The target is a DUF3805 domain-containing protein from Planctomycetota.

Target sequence: MPATFEALGLKFLYPDNWKIAERASDEGIEGTTFDLPTGGFFSIERARGLASNDELIENIQAAIAKEYGEVEVDPVEMDDALPGEQTVDFRFYYLDLVIVSRLMIARIDDWKFVIQMQAESRDFEANELVMAAILKQIRG

Starting minibinder sequence: LTAEERAGMSGRELYQTPDYRESWVEMMRLIIAFAASDVPGPDREARKAELFRRIDEVAAARR

The two are predicted to dock like this:
């Protein structure tokens, strides 16, 4: 049975076994995080920041590398991408696991969105099509 | 999780716990906030320094 998310100026259906996690808010960025059923998370973050997508990706890569070590960055082609939309995968190791973090970056109305799914590769693969379906709903 | 419980768990078992999930979410939220705040402006360097400080605090708390 799907559930409905309607917040942050977005509306989409998601699996009802994804659980919305409690999280602290921070000035300048707001969002929602979902815990995935076997591990990992899906999150929506928005801000009014003006950094370019390239600068954002470079800064994220540098920060991941600082904390987790070597990180692989791969562009991902998306069907029907919004104007200026960019999707990238970050791959790195944590707890001897291969972690995949997929970020879709887009400007919708006056907001810069970073929509992310991060999980160990098995959980990522299990939920990849669900993320794609959610992103299609977000694009409209 | 106690140190004894952690010692008995694989990486995947740890990854599935609320403690590690919350830590991951907080770390990535701060990374995204840092990256989004790197825009021109009179307080750019102060914002970056503060976000880096918070990132370091989260990383240290996990060690």
């Amino acid at each position: 049975m799907p559930a409905t998310f309607e917040a942050l100026g977005l509306k989409f259906l998601y699996p009802d076994n994804w659980k919305i996690a409690e999280r602290a808010s921070d000035e300048g960025i707001e969002g929602t995080t979902f815990d995935l059923p076997t591990g990992g998370f899906f999150s929506i973050e928005r801000a009014r920041g003006l950094a370019s997508n390239d600068e954002l990706i470079e800064n994220i890569q540098a920060a991941i590398a600082k904390e987790y070590g070597e990180v692989e960055v791969d562009p991902v082609e998306m069907d029907d991408a919004l104007p200026g939309e960019q999707t990238v995968d970050f791959r790195f190791y944590y707890l001897d696991l291969v972690i995949v973090s997929r970020l879709m970056i887009a400007r919708i109305d006056d907001w810069k969105f970073v929509i992310q799914m991060q999980a160990e590769s098995r959980d990522f693969e299990a939920n990849e099509l669900v993320m794609a379906a959610i992103l299609k709903q977000i694009r409209g | 999780l106690t140190a004894e419980e952690r010692a008995g768990m694989s990486g995947r078992e740890l990854y599935q716990t609320p403690d590690y999930r919350e830590s991951w979410v907080e770390m990535m939220r701060l990374i995204i906030a840092f990256a989004a705040s790197d825009v021109p402006g009179p307080d750019r360097e102060a914002r970056k320094a503060e976000l880096f400080r918070r990132i370091d605090e989260v990383a240290a708390a996990r060690r």

All structures and effects of sequence changes here are computed predictions, not measurements.

## Trial 1

Q: Binder M28 rests against target F41, I64 and Q118, and binder I31 against target I60 and A63. After M28R and I31R in helix 3, is predicted binding tighter or weaker?

A: Weaker, it seems. R28 pairs with target E45, but R31 keeps only target A63. The salt bridge probably cannot repay the lost hydrophobic packing.

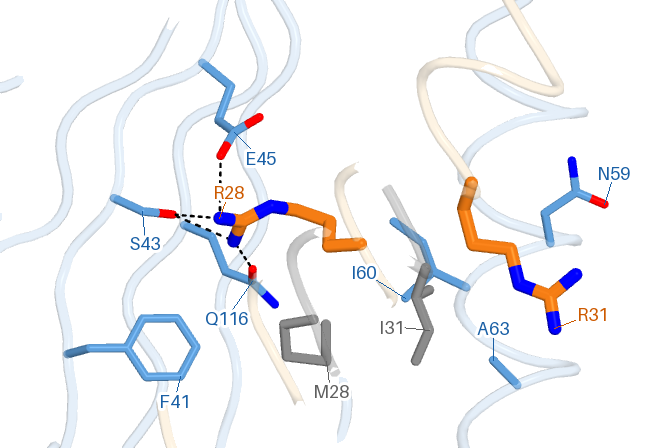
M28R and I31R near target F41, E45 and I60, with old side chains gray, new ones orange and target residues blue. The close-ups each come from a single predicted structure, whose polar contacts are dashed; the text counts only contacts that most of the models share.

## Trial 2

Q: In helix 2, binder G11 grazes target L95 and L97, and binder Q16 hydrogen-bonds to target T38's backbone. Is the G11Y, Q16S variant a stronger or weaker binder than the running best?

A: Neither; predicted binding is equivalent. Y11 covers target L95, D96 and L97, while S16 loses the hydrogen bond. Gain and loss may cancel.

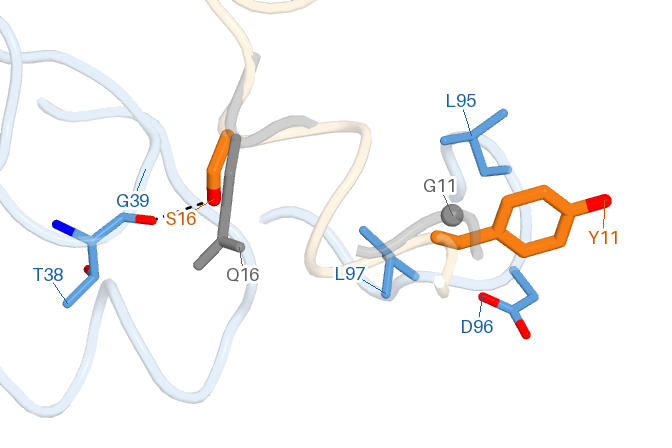
G11Y and Q16S near target T38, L95 and L97.

## Trial 3

Q: Binder G11 skims target L95 and L97, while binder Y15, one turn along, hydrogen-bonds to target G39, G40, E120 and D123. Is the G11W, Y15V variant predicted to bind more strongly?

A: No, it appears comparable. The binder shifts, and V15 touches only target G39. W11 may compensate by reaching target T38, G39, L97 and E120.

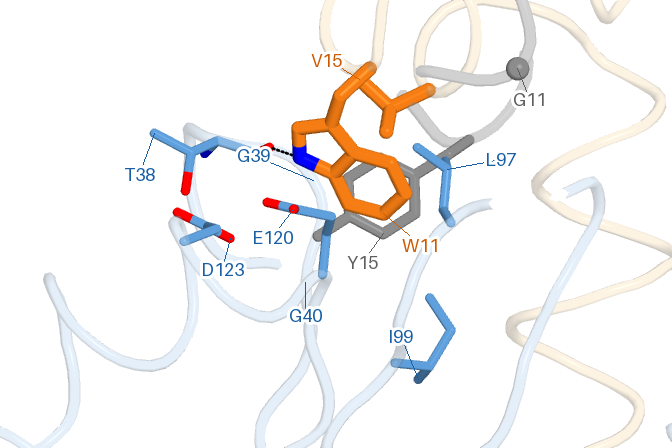
G11W and Y15V near target G39, L97 and E120.

## Trial 4

Q: Binder I31 contacts target I60 and A63, and binder A33 meets target I29. Do I31K and A33M compromise binding?

A: Yes, predicted binding suffers. K31 pairs with target E67 but leaves I60, while M33 adds target D26. Position 31 may need to stay nonpolar, though M33 could share the blame.

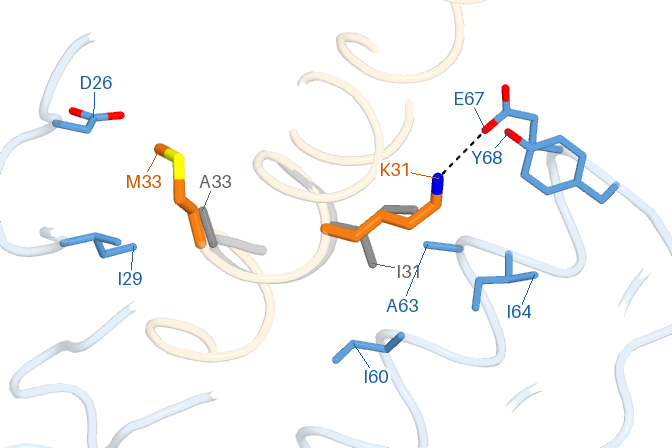
I31K and A33M near target I29, I60 and E67.

## Trial 5

Q: Binder D56, in helix 4, forms a salt bridge with target K66. True or false: D56H would favor binding.

A: True, by a large predicted margin, making this the running best. H56 lies against target E67 and hydrogen-bonds to it, and the binder resettles, bringing its Y15 against target I99. Removing a negative charge near E67 plausibly relieves repulsion.

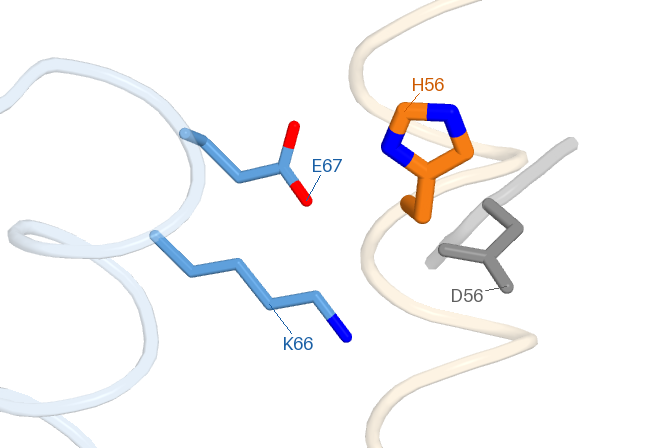
D56H near target K66 and E67.

## Trial 6

Q: Binder Y20, in helix 3, contacts target Y94 and Q118; binder K48, in helix 4, bonds with target E55 and N59. After Y20G and K48I, does the binder hold more or less tightly?

A: Much less tightly, by prediction. Neither new residue keeps a stable contact, and the binder moves. Losing the ring, losing the salt bridge or loosening the helix with glycine could each contribute.

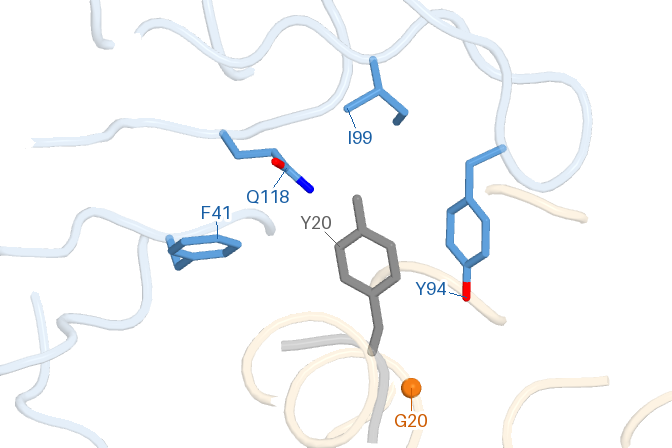
Y20G near target F41, Y94 and Q118.

## Trial 7

Q: Binder S10, in a loop, has no lasting contact, and binder A35, in helix 3, brushes target A51 and L56. Which describes the S10T, A35V variant: stronger or weaker?

A: A stronger predicted binder, so both replacements carry forward. V35 nestles against target L50, E55 and L56, while T10 stays unengaged. Better hydrophobic filling is a likely reason, though neither replacement is tested alone.

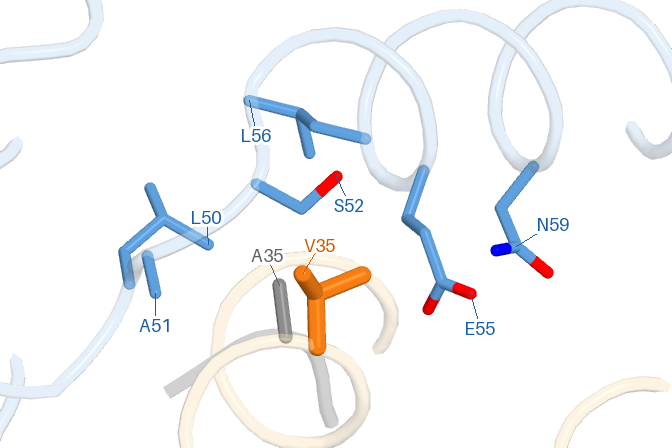
A35V near target L50, E55 and L56.

## Trial 8

Q: Binder Y15 hydrogen-bonds to target G39, G40, E120 and D123, and binder R21, in helix 3, pairs with target D35. Are Y15L and R21A predicted to strengthen binding?

A: No, they appear to weaken it. L15 turns to target Y94, L95 and L97, and binder A21 hardly reaches target D35. The new packing probably cannot replace the lost polar bonds.

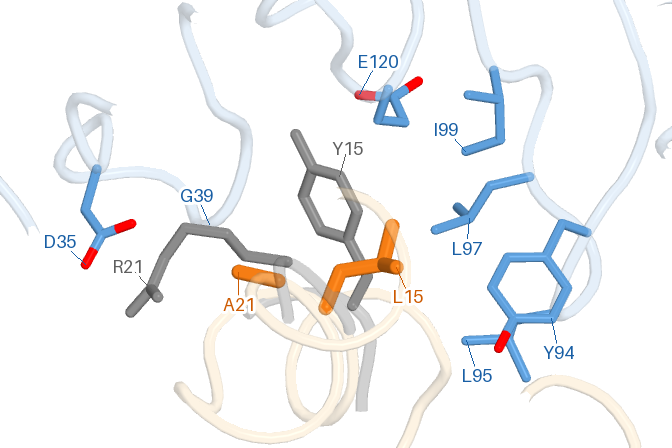
Y15L and R21A near target D35, Y94 and E120.

## Trial 9

Q: The binder's terminal R63 forms a salt bridge with target E67. Does R63Q compromise binding?

A: No, predicted binding is intact. Q63 merely grazes target Y68, suggesting that this bridge at the chain's end adds little.

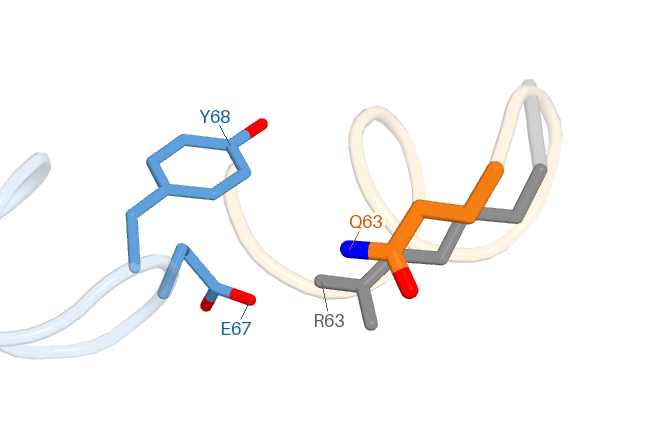
R63Q near target E67 and Y68.

## Trial 10

Q: Binder F34 in helix 3 and L51 in helix 4 only brush target N59. True or false: F34Q with L51N would favor binding.

A: False; predicted binding falls sharply. Neither new residue engages the target, and binder F52 leaves target A62 and A63. The faint original contacts do not explain this; the two hydrophobic residues may support the binder's fold.

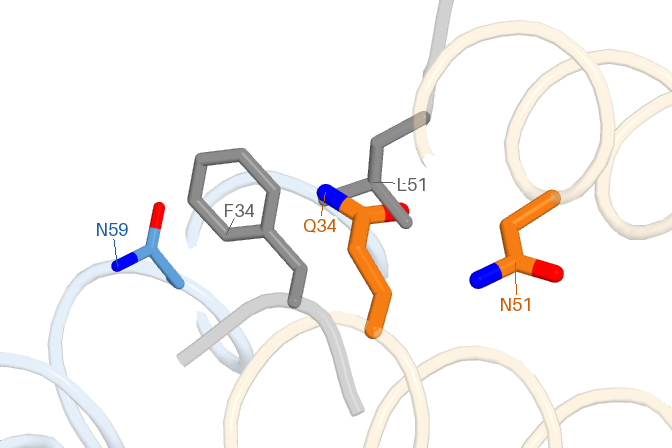
F34Q and L51N near target N59.

## Trial 11

Q: Binder Y15 sits among target G39, L97, E120 and D123, and binder F52, in helix 4, covers target A62 and A63. After Y15K and F52R, is binding tighter or weaker?

A: Far weaker, by prediction. The binder shifts, K15 pairs with target E120 and D123, and R52 finds no steady partner. Charge pairing seems a poor substitute for the two rings' contacts.

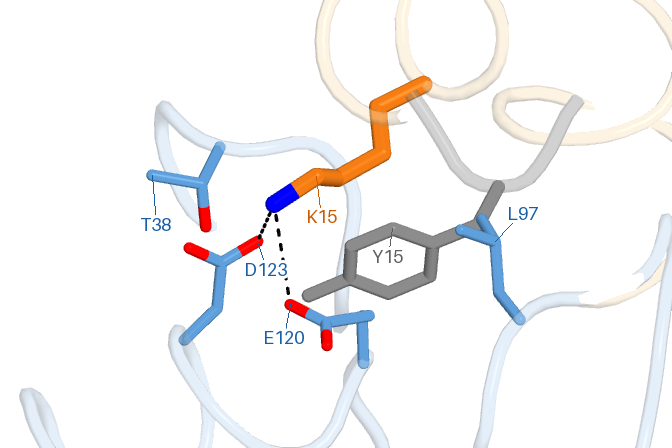
Y15K near target E120 and D123, with the old binder overlaid on the new pose.

## Trial 12

Q: Binder I32, in helix 3, fits against target I29, E45 and V114; binder R44, in helix 4, pairs with target E55. Is the I32V, R44N variant stronger or weaker than the running best?

A: A much weaker predicted binder. V32 retains only target I29, and N44 loses the bridge. Valine is probably too short, although the lost charge may also matter.

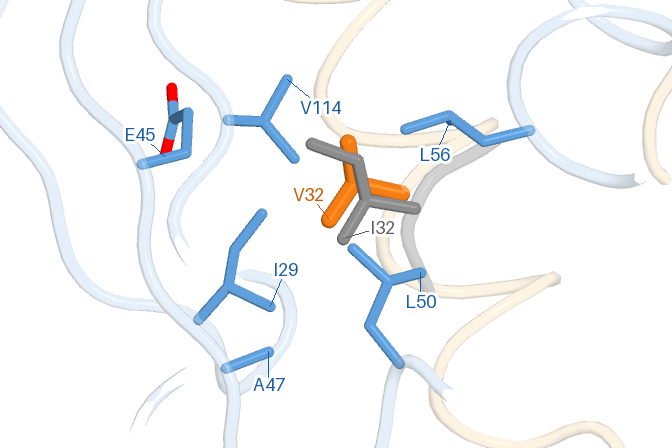
I32V near target I29, E45 and V114.

## Trial 13

Q: Binder Y15 hydrogen-bonds to target G39, G40, E120 and D123, and binder Y20 to target Q118. Is the Y15F, Y20F variant predicted to bind more strongly?

A: No, it appears far weaker. F15 keeps much of its packing and F20 still meets target Y94, but those hydrogen bonds vanish. The richer network at position 15 is plausibly the greater loss.

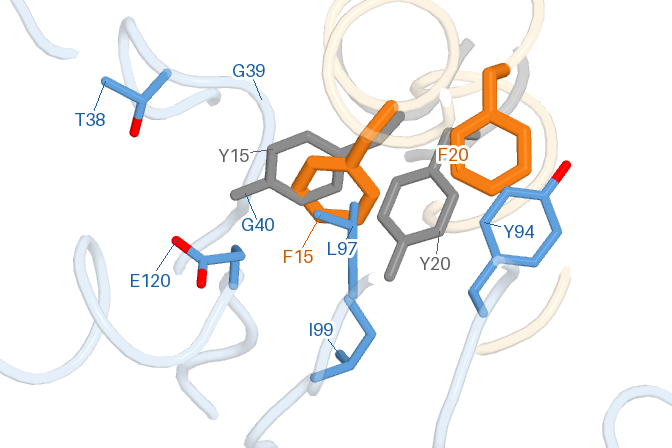
Y15F and Y20F near target G39, Y94 and E120.

## Trial 14

Q: Binder M28 touches target I60, and binder I55, in helix 4, touches target A63. Do M28N and I55Y compromise binding?

A: Yes, severely, in the prediction. N28 trades target I60 for a hydrogen bond to target Q116, while Y55 stays on target A63. Polarity at 28 or bulk at 55 may be responsible.

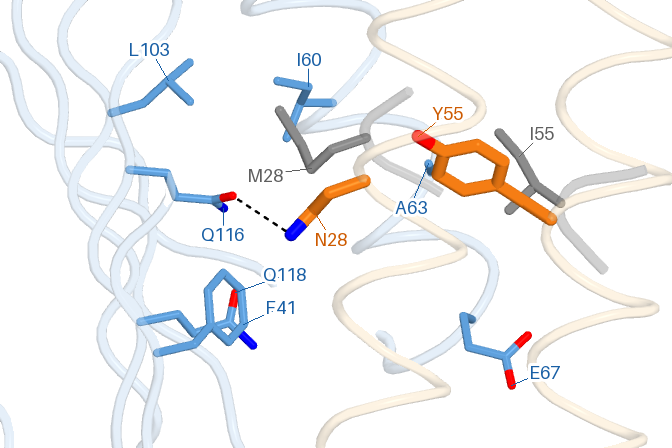
M28N and I55Y near target I60, A63 and Q116.

## Trial 15

Q: Binder V35 contacts target L50, E55 and L56, and binder H56 bonds to target E67. True or false: V35Y with H56K would favor binding.

A: False; the pair is expected to disfavor it. The binder shifts, Y35 moves to target N59, and K56 has no stable partner. Tyrosine may be too large, and positive charge at 56 seems insufficient to hold target E67.

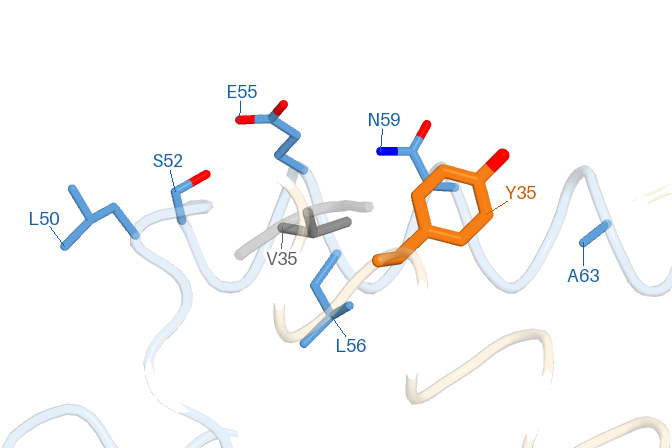
V35Y near target L50, L56 and N59.

## Trial 16

Q: Binder A33, in helix 3, lightly touches target I29. After A33Y, does the binder hold more or less tightly?

A: Less tightly, the prediction suggests. Y33 presses on target I29, but binder Y20 and R21 lose contacts, and binder R29 approaches the like-charged target R23. The bulky ring probably disturbs the helix's seating.

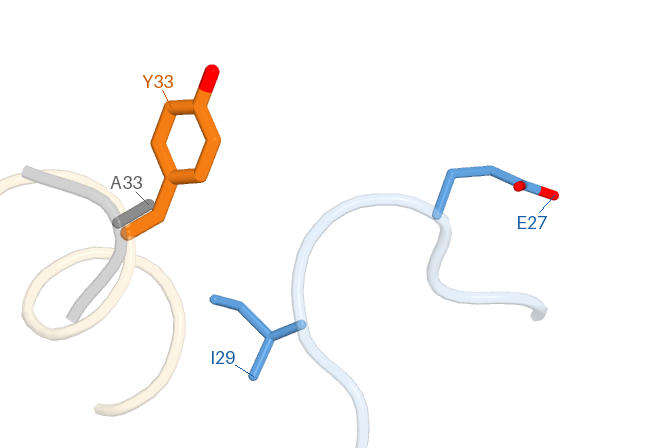
A33Y near target E27 and I29.

## Trial 17

Q: Binder Y20 touches target F41 and Y94 and hydrogen-bonds to Q118; binder R47, in helix 4, has no lasting contact. Which describes the Y20F, R47A variant: stronger or weaker?

A: A stronger predicted binder, and the new running best. F20 keeps target Y94, binder A47 stays unengaged, and binder R62 gains hydrogen bonds to target Y68 and Y94. Which replacement helps is unclear, but the hydroxyl at 20 looks dispensable, pointing to Y15F as the problem in trial 13.

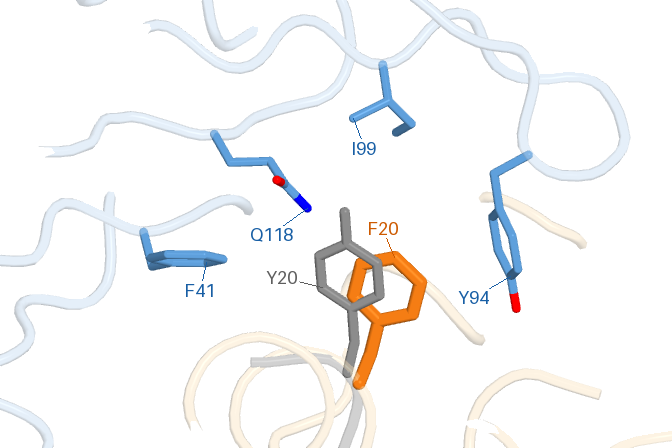
Y20F near target F41, Y94 and Q118.

## Trial 18

Q: Binder I55 rests on target A63, and binder R63 pairs with target E67. Are I55L and R63Q predicted to strengthen binding?

A: No, it appears comparable, and the running best stands. Both contacts fade to a light touch, suggesting that neither contributes much.

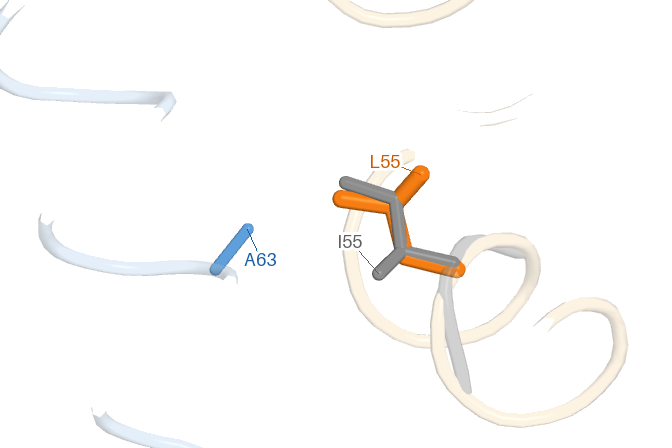
I55L near target A63.

## Trial 19

Q: Binder I32 meets target I29, E45, L50 and V114, and binder V35 meets target L50, E55 and L56. Do I32V and V35H compromise binding?

A: Yes, predicted binding drops steeply. V32 keeps only target I29, while H35 hydrogen-bonds to target N59 but leaves L50. Lost hydrophobic packing is the likely cost.

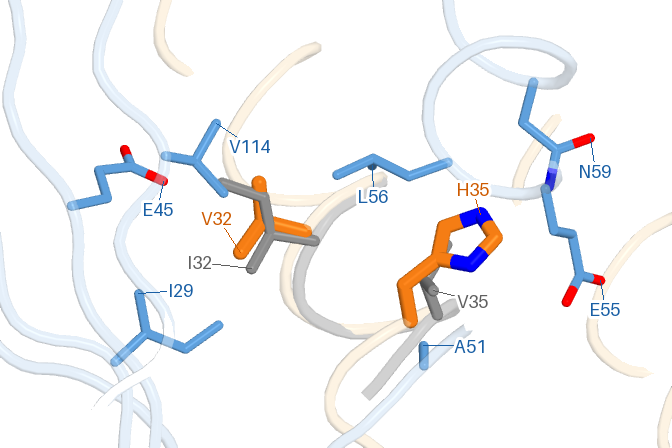
I32V and V35H near target I29, N59 and V114.

## The final design

The best design carries S10T, Y20F, A35V, R47A and D56H, and is predicted to bind far better than the start.

Final sequence: LTAEERAGMTGRELYQTPDFRESWVEMMRLIIAFVASDVPGPDREAAKAELFRRIHEVAAARR

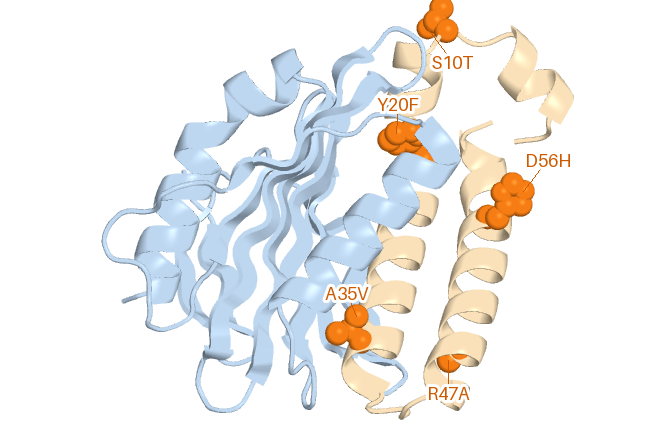
The final complex, with the target pale blue, the binder pale orange and side chains that differ from the start as orange spheres.

## What this target wants

The predictions favor a hydrophobic face on binder helix 3: F20 against target Y94, W24 against target F41 and F92, M28 and I31 against target I60, and I32 and a compact V35 around target L50. Binder R21 and R29 flank this face with salt bridges.

In helix 2, they favor binder Y15, hydrogen-bonded to the target's backbone and D123; its loss is tolerated only in the variant with G11W. In helix 4, they favor binder H56 beside target E67, the only gain traced to a single replacement. Hydrophobic binder residues F34, L51 and F52 also look worth keeping.

The predictions disfavor a bulky ring at binder position 33. Less certainly, since these replacements come in pairs, they disfavor charged or polar residues at 28 and 31, glycine at 20, a shorter side chain at 32 and rings at 35. New polar bonds repeatedly fail to make up for lost packing.